Interviewer: The target is a DUF1033 family protein from Jeotgalibacillus: MWRIVQLKSDAEPWWFLDGWESDIVKEWTFETKKDSFTFYKELMEEQLLKYEKVRVKRGTQSAFWNADEFFFCDDCDEDLQVYHGFILFQQQMPFTKNHMTDDEKRFFDSIFTQQKEA

The starting nanobody, numbered sequentially, is: QVQLQESGGGLVQAGGSLRLSCAASGFSIKGFFMGWYRQAPGKEREFVAAISIGGRARYADSVKGRFTISRDNAKNTVYLQMNSLKPEDTAVYYCAASPPGGDGENYYWGQGTQVTVSS

Structure prediction before any mutation:
Amino acid sequence: MWRIVQLKSDAEPWWFLDGWESDIVKEWTFETKKDSFTFYKELMEEQLLKYEKVRVKRGTQSAFWNADEFFFCDDCDEDLQVYHGFILFQQQMPFTKNHMTDDEKRFFDSIFTQQKEA
Amino acid sequence: QVQLQESGGGLVQAGGSLRLSCAASGFSIKGFFMGWYRQAPGKEREFVAAISIGGRARYADSVKGRFTISRDNAKNTVYLQMNSLKPEDTAVYYCAASPPGGDGENYYWGQGTQVTVSS
């Protein structure tokens, strides 16, 4: 079972803060690795068109944001940055570079390389 | 001029408690994720706890239920309350800060405070 989750949160997805599951706004499930990888790539490409900023950790944990999108926090002294996060799971575990073949590493790295133009 | 200074370490018997403090100067912690890490002799530095800008925490499995991280932005200080201490908690404890939108790596580190738990 392969799963992709989308989060909307005041923190990037790689923090896995206690209760982070309550930030999940959408998820997709796949029977095969191939289908999940293809979908993940297409999903990331869509986000790259929508958001001005991106950061990726461990190959597959991504955060997208626009600097002007905030949560208004009544109990805080200031607003909190909104992050749109994505995590790829194999079973119950995040699928990260540690679990990848060299070909898989290249596949995931290539999704974001077009971003490096500054 | 940026500094994180830990305090509150020391010698304590197993089952006891300690409260670590980390005072920041040269920057305001309210815009940062704050965390605690530890390193025992001969081991790699390991994650202990983190607290987000919004006040949400994460704990390593080995300390969950025993340690509590908190922050006081008005005092520019983060705390680690350590209860039910075990000998395996013996380590140098480091405070760390990570800016928002960063790569998840800590930008600022304290010098560390020694915690020793005797059996």

Designer: All structures and binding outcomes here are computed predictions, not measurements.

Interviewer: How does the binder mutant K30H/R56Q fare?

Designer: K30 in CDR1 grazes target E78, while R56 in CDR2 forms salt bridges with target D10 and D23 and rests on L17. The mutant ranks far worse than the start. No reliable binding pose emerges, possibly because glutamine cannot balance the acidic pair, though neither edit is isolated.

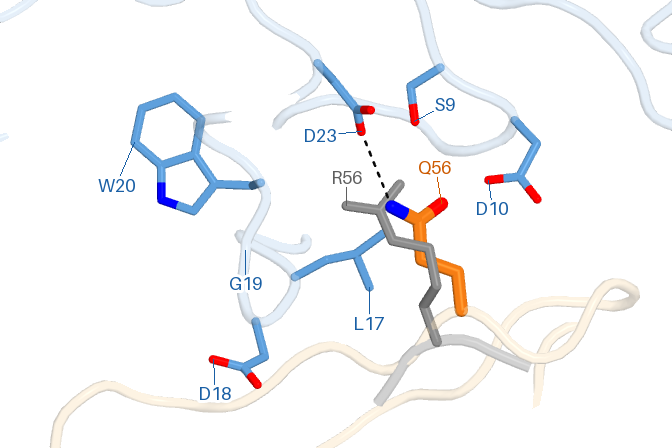
R56Q near target D10, L17 and D23, with the old side chain gray, the new orange and target residues blue. Throughout, dashed lines are the polar contacts of just the one model drawn; the text follows the consensus of the predictions, so the two can differ.

Interviewer: What about G54S/S98I?

Designer: G54 in CDR2 skims target D10 and L80, and S98 in CDR3 lies against target W15. This pair ranks far better and becomes the current lead. S54 hydrogen-bonds to D10, and I98 offers W15 a larger nonpolar surface. Either could explain the gain.

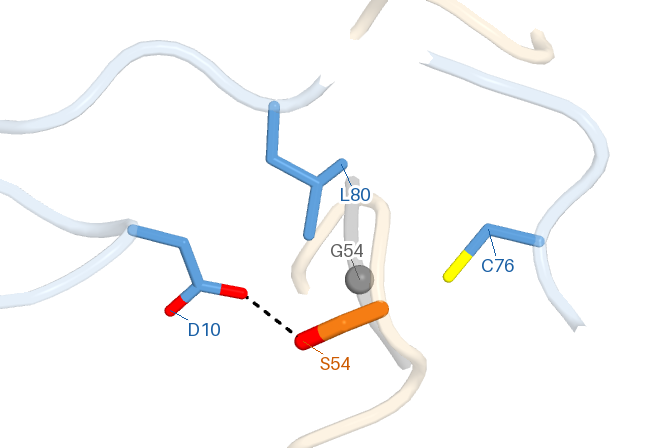
G54S beside target D10, C76 and L80.

Interviewer: And S52D/S54R on that background?

Designer: S52 brushes target L17, and S54 bonds to target D10. The calculation strongly disfavors the mutant. R54 makes a salt bridge with D10 and meets target C73 and L80, but D52 brings negative charge near D10. Repulsion or arginine's bulk may be responsible.

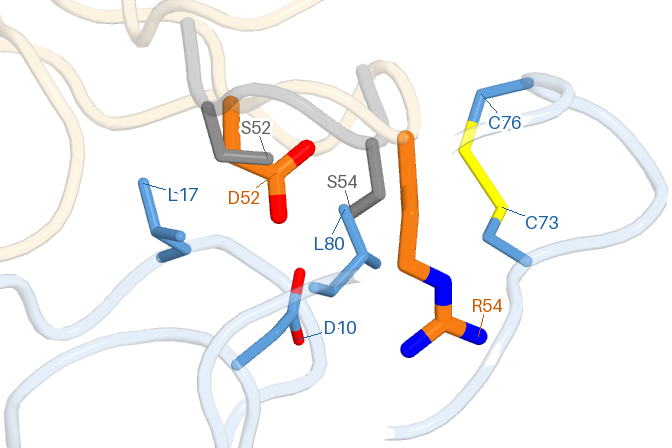
S52D/S54R near target D10, L17, C73 and L80.

Interviewer: What does G101S do?

Designer: In CDR3, the G101 backbone hydrogen-bonds to target E12 and Y83. Serine ranks better and joins the current lead. It keeps those bonds, adds others to target E12 and R55, and nestles against E12, W65 and Y83. Its small hydroxyl side chain seems to suit these charged neighbors.

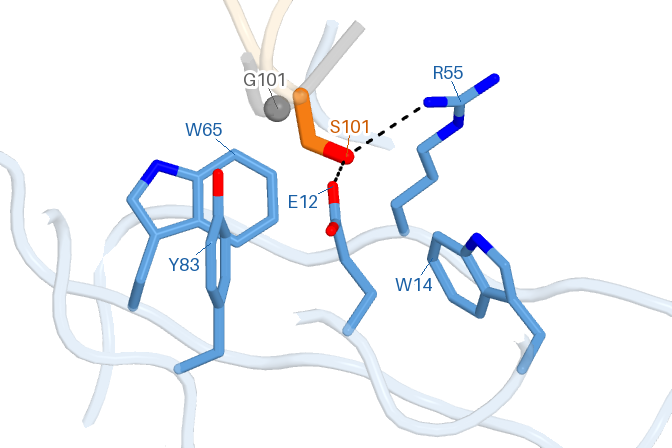
G101S among target E12, R55, W65 and Y83.

Interviewer: And S54H?

Designer: This replaces the serine bonded to target D10, and it ranks far worse. Histidine leans on target C73 and L80 without making that bond, suggesting that a compact polar group matters more here than added packing.

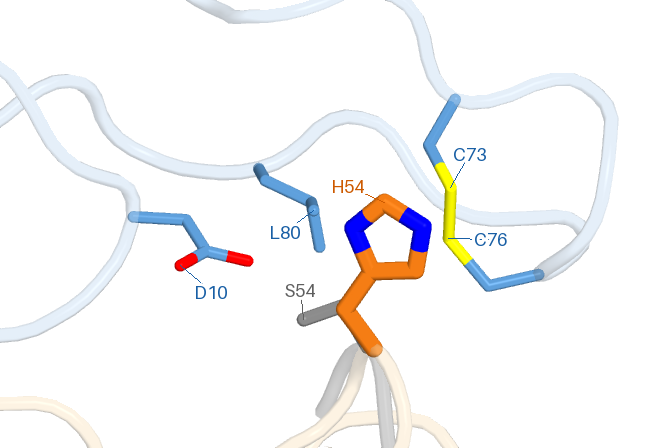
S54H beside target D10, C73 and L80.

Interviewer: How about P100Q/G104D in CDR3?

Designer: P100 lightly contacts target E12 and Y83, while G104 has no consistent partner. The pair is disfavored. Q100 only grazes target Q81 and Y83, D104 stays unengaged, and binder S101 loses its bond to target R55, which may account for the drop.

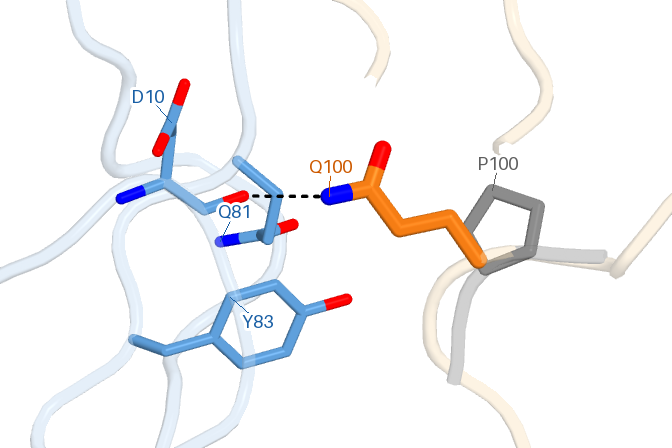
P100Q near target D10, Q81 and Y83.

Interviewer: What happens with K30N/S101M?

Designer: K30 skims target D77 and E78, and S101 bonds to target E12, R55 and Y83. The result ranks far worse. N30 settles against E78 and M101 against target W65, Q81 and Y83, but this packing apparently cannot replace the lost hydrogen bonds.

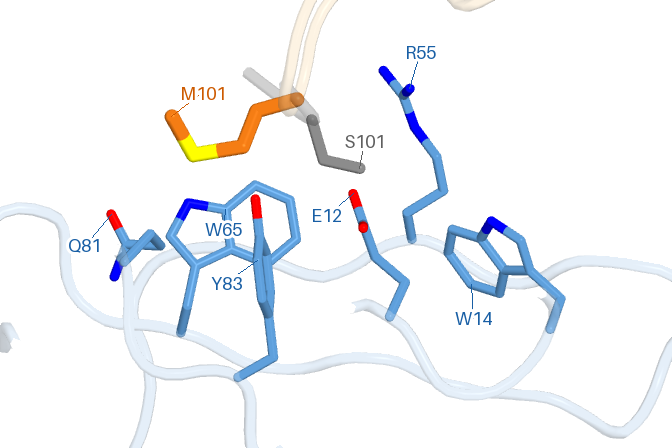
S101M among target E12, R55, W65, Q81 and Y83.

Interviewer: And A57T/R58G/E105Y?

Designer: A57 shares a backbone hydrogen bond with target D18, R58 lies on target F16 and L17, and E105 in CDR3 meets target R55. The ranking is about level, so the current lead stays. T57 and Y105 preserve their contacts, while G58 gives up most of its packing. The arginine may be dispensable, unless the other edits compensate.

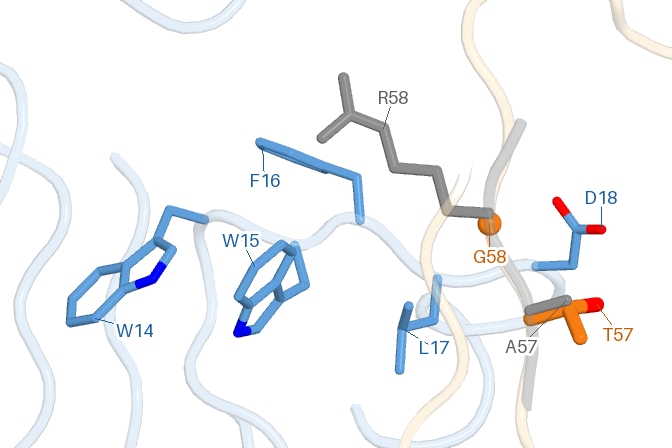
A57T/R58G along target F16, L17 and D18.

Interviewer: What of R58P/Y59K/P100S?

Designer: R58 rests on target F16 and L17, Y59 brushes target D18, and P100 skims target E12 and Y83. These edits are strongly disfavored. P58 retains only L17, K59 and S100 make glancing contacts, and binder S101 loses bonds to target E12 and R55 and its packing against Y83. Adding one proline and removing another may reshape both loops.

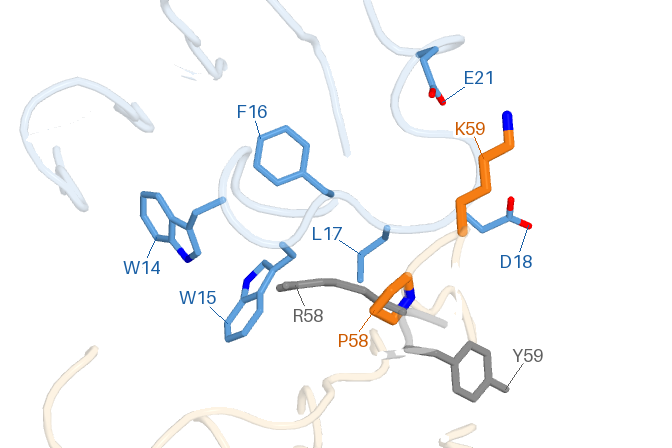
R58P/Y59K near target F16, L17, D18 and E21.

Interviewer: How does F33T/A57I compare?

Designer: F33 in CDR1 covers target A11 and W15, and A57 pairs with the target D18 backbone. The mutant ranks far worse, with no dependable pose to inspect. Losing the aromatic ring against W15 is a plausible cause, but I57 may contribute.

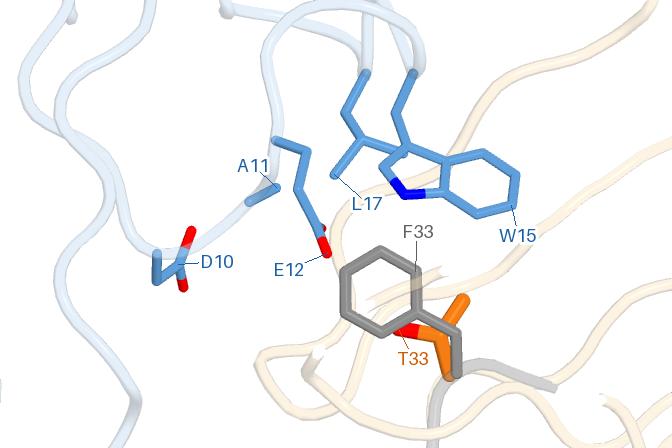
F33T beside target A11, W15 and L17.

Interviewer: And S52G/I98L/G102S?

Designer: I98 sits against target W15, while S52 and G102 graze target L17 and W65, respectively. The calculation strongly disfavors this combination. L98 still meets W15, and G52 and S102 touch little. Binder S101 loses bonds to target E12 and R55, perhaps outweighing a new salt bridge from binder E105 to target K57.

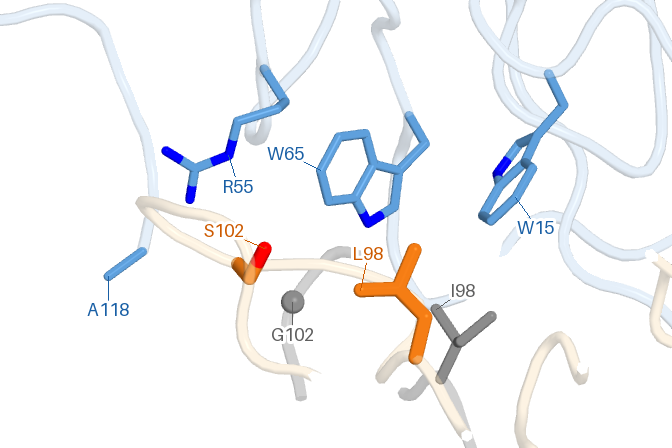
I98L/G102S near target W15, R55 and W65.

Interviewer: What about A57G/Y107L?

Designer: A57 has its backbone bond to target D18, and Y107 in CDR3 just reaches target W15. Together the edits rank far worse. G57 keeps the bond and L107 has no lasting contact, changes too small to explain such a drop.

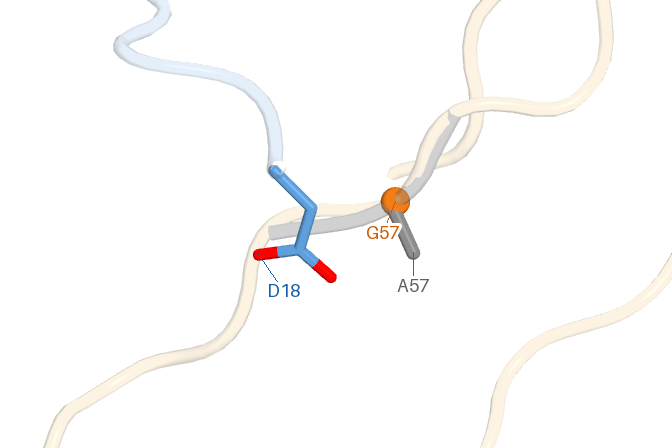
A57G beside target D18.

Interviewer: And K30H/P100W?

Designer: K30 lightly touches target D77 and E78, as P100 does target E12 and Y83. This mutant is heavily disfavored. H30 packs against E78, and W100 meets target Q81 and bonds through its backbone to Y83. However, binder A50, I53 and S101 lose interactions with target W15, E78 and E12, respectively, so the larger rings may shift the binder.

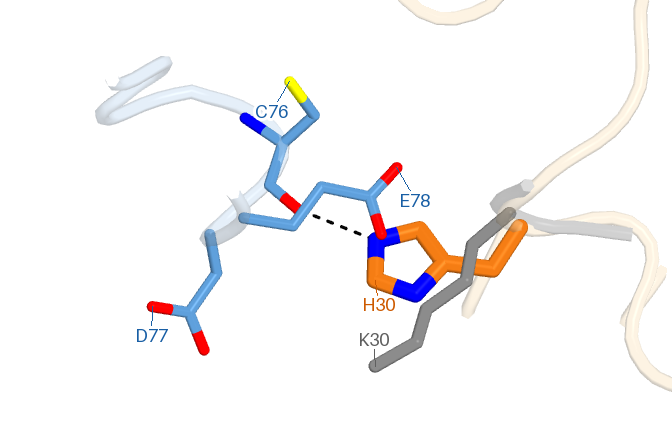
K30H near target C76, D77 and E78.

Interviewer: Where does R58G/S101G/G102T fall?

Designer: R58 contacts target F16 and L17, S101 bonds to target E12, R55 and Y83, and G102 brushes target W65. The ranking hardly moves, and the current lead stands. G101 keeps only the backbone bond to Y83, and G58 and T102 touch little. Binder framework residue F47 now reaches target W15, possibly offsetting the losses.

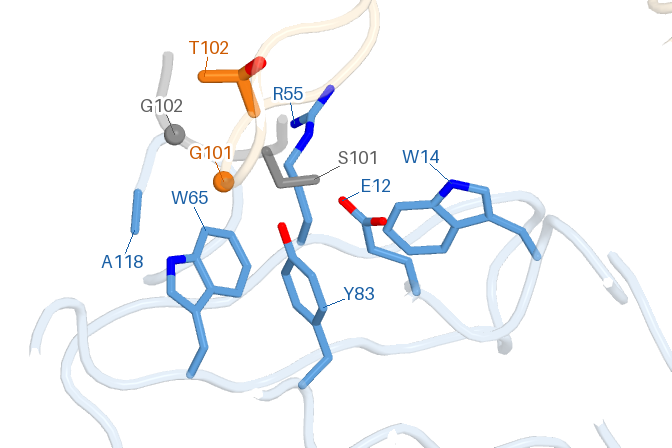
S101G/G102T among target E12, R55, W65 and Y83.

Interviewer: And R58G/P100Q/S101G?

Designer: R58 and S101 start with those same contacts, and P100 skims target E12 and Y83. The calculation favors this mutant, making it the current lead. Q100 hydrogen-bonds to the backbone of target D79 and Q81 and lies against L80 and Q81. Binder K30 gains a salt bridge to target D77, while binder F47 and I53 reach target W15 and C76. Since Q100 made little contact in P100Q/G104D, it probably depends on its surroundings, perhaps on a flexible G101.

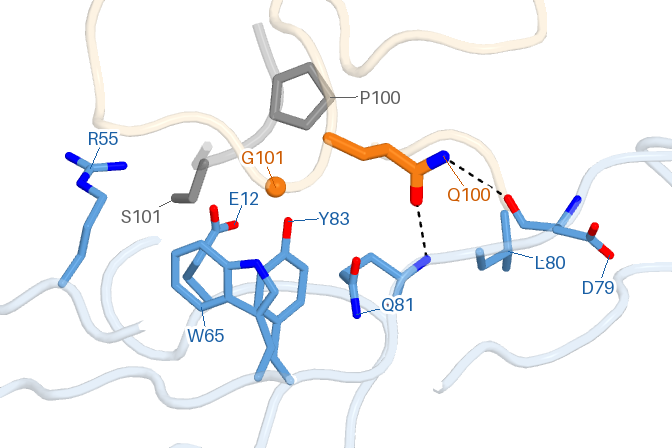
P100Q/S101G near target D79, L80, Q81 and Y83.

Interviewer: What does G101M do there?

Designer: G101 bonds through its backbone to target Y83. Methionine ranks worse. It contacts target F70 and Q81, and the Y83 bond passes to binder Q100, but binder K30, I53 and R56 lose their links to target D77, C76 and S9. Its bulk may displace the neighboring loops.

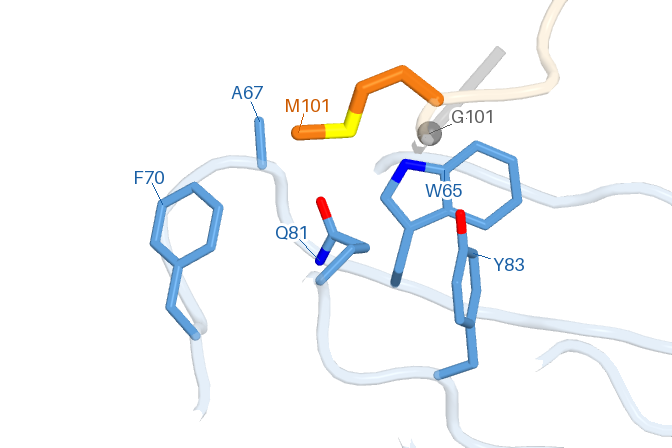
G101M among target F70, Q81 and Y83.

Interviewer: Which design ranks best overall?

Designer: The one carrying G54S/R58G/S98I/P100Q, with position 101 back at glycine. It ranks far better than the start, and its interface is predicted with confidence: QVQLQESGGGLVQAGGSLRLSCAASGFSIKGFFMGWYRQAPGKEREFVAAISISGRAGYADSVKGRFTISRDNAKNTVYLQMNSLKPEDTAVYYCAAIPQGGDGENYYWGQGTQVTVSS

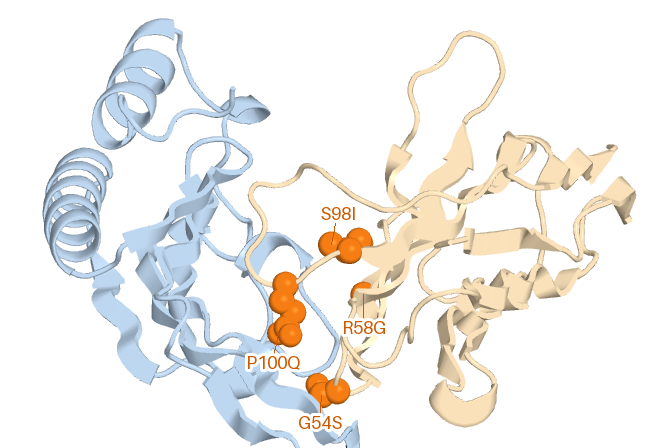
The final complex, with the target pale blue, the binder pale orange and side chains differing from the start as orange spheres.

Interviewer: What does this target want from a binder?

Designer: The predictions favor nonpolar cover for target W15, supplied by binder F33, F47, A50 and I98, with I53 against target C76, E78 and L80. The target's acidic patches take positive or small polar partners: binder R56 for D10 and D23, S54 for D10, and K30 for D77 and E78.

Backbone bonds complete the modeled interface, linking binder A57, G101 and D103 to target D18, Y83 and R55, while the binder Q100 side chain reaches the target backbone. Binder position 101 is best kept small, with serine favored beside P100 and glycine accompanying Q100 in the best design. Position 58 can do without a side chain.

The calculation disfavors bulk at binder 54 and methionine at 101. Combined edits also suggest, less certainly, avoiding an acid at 52, proline at 58, tryptophan at 100, and the loss of F33 or R56.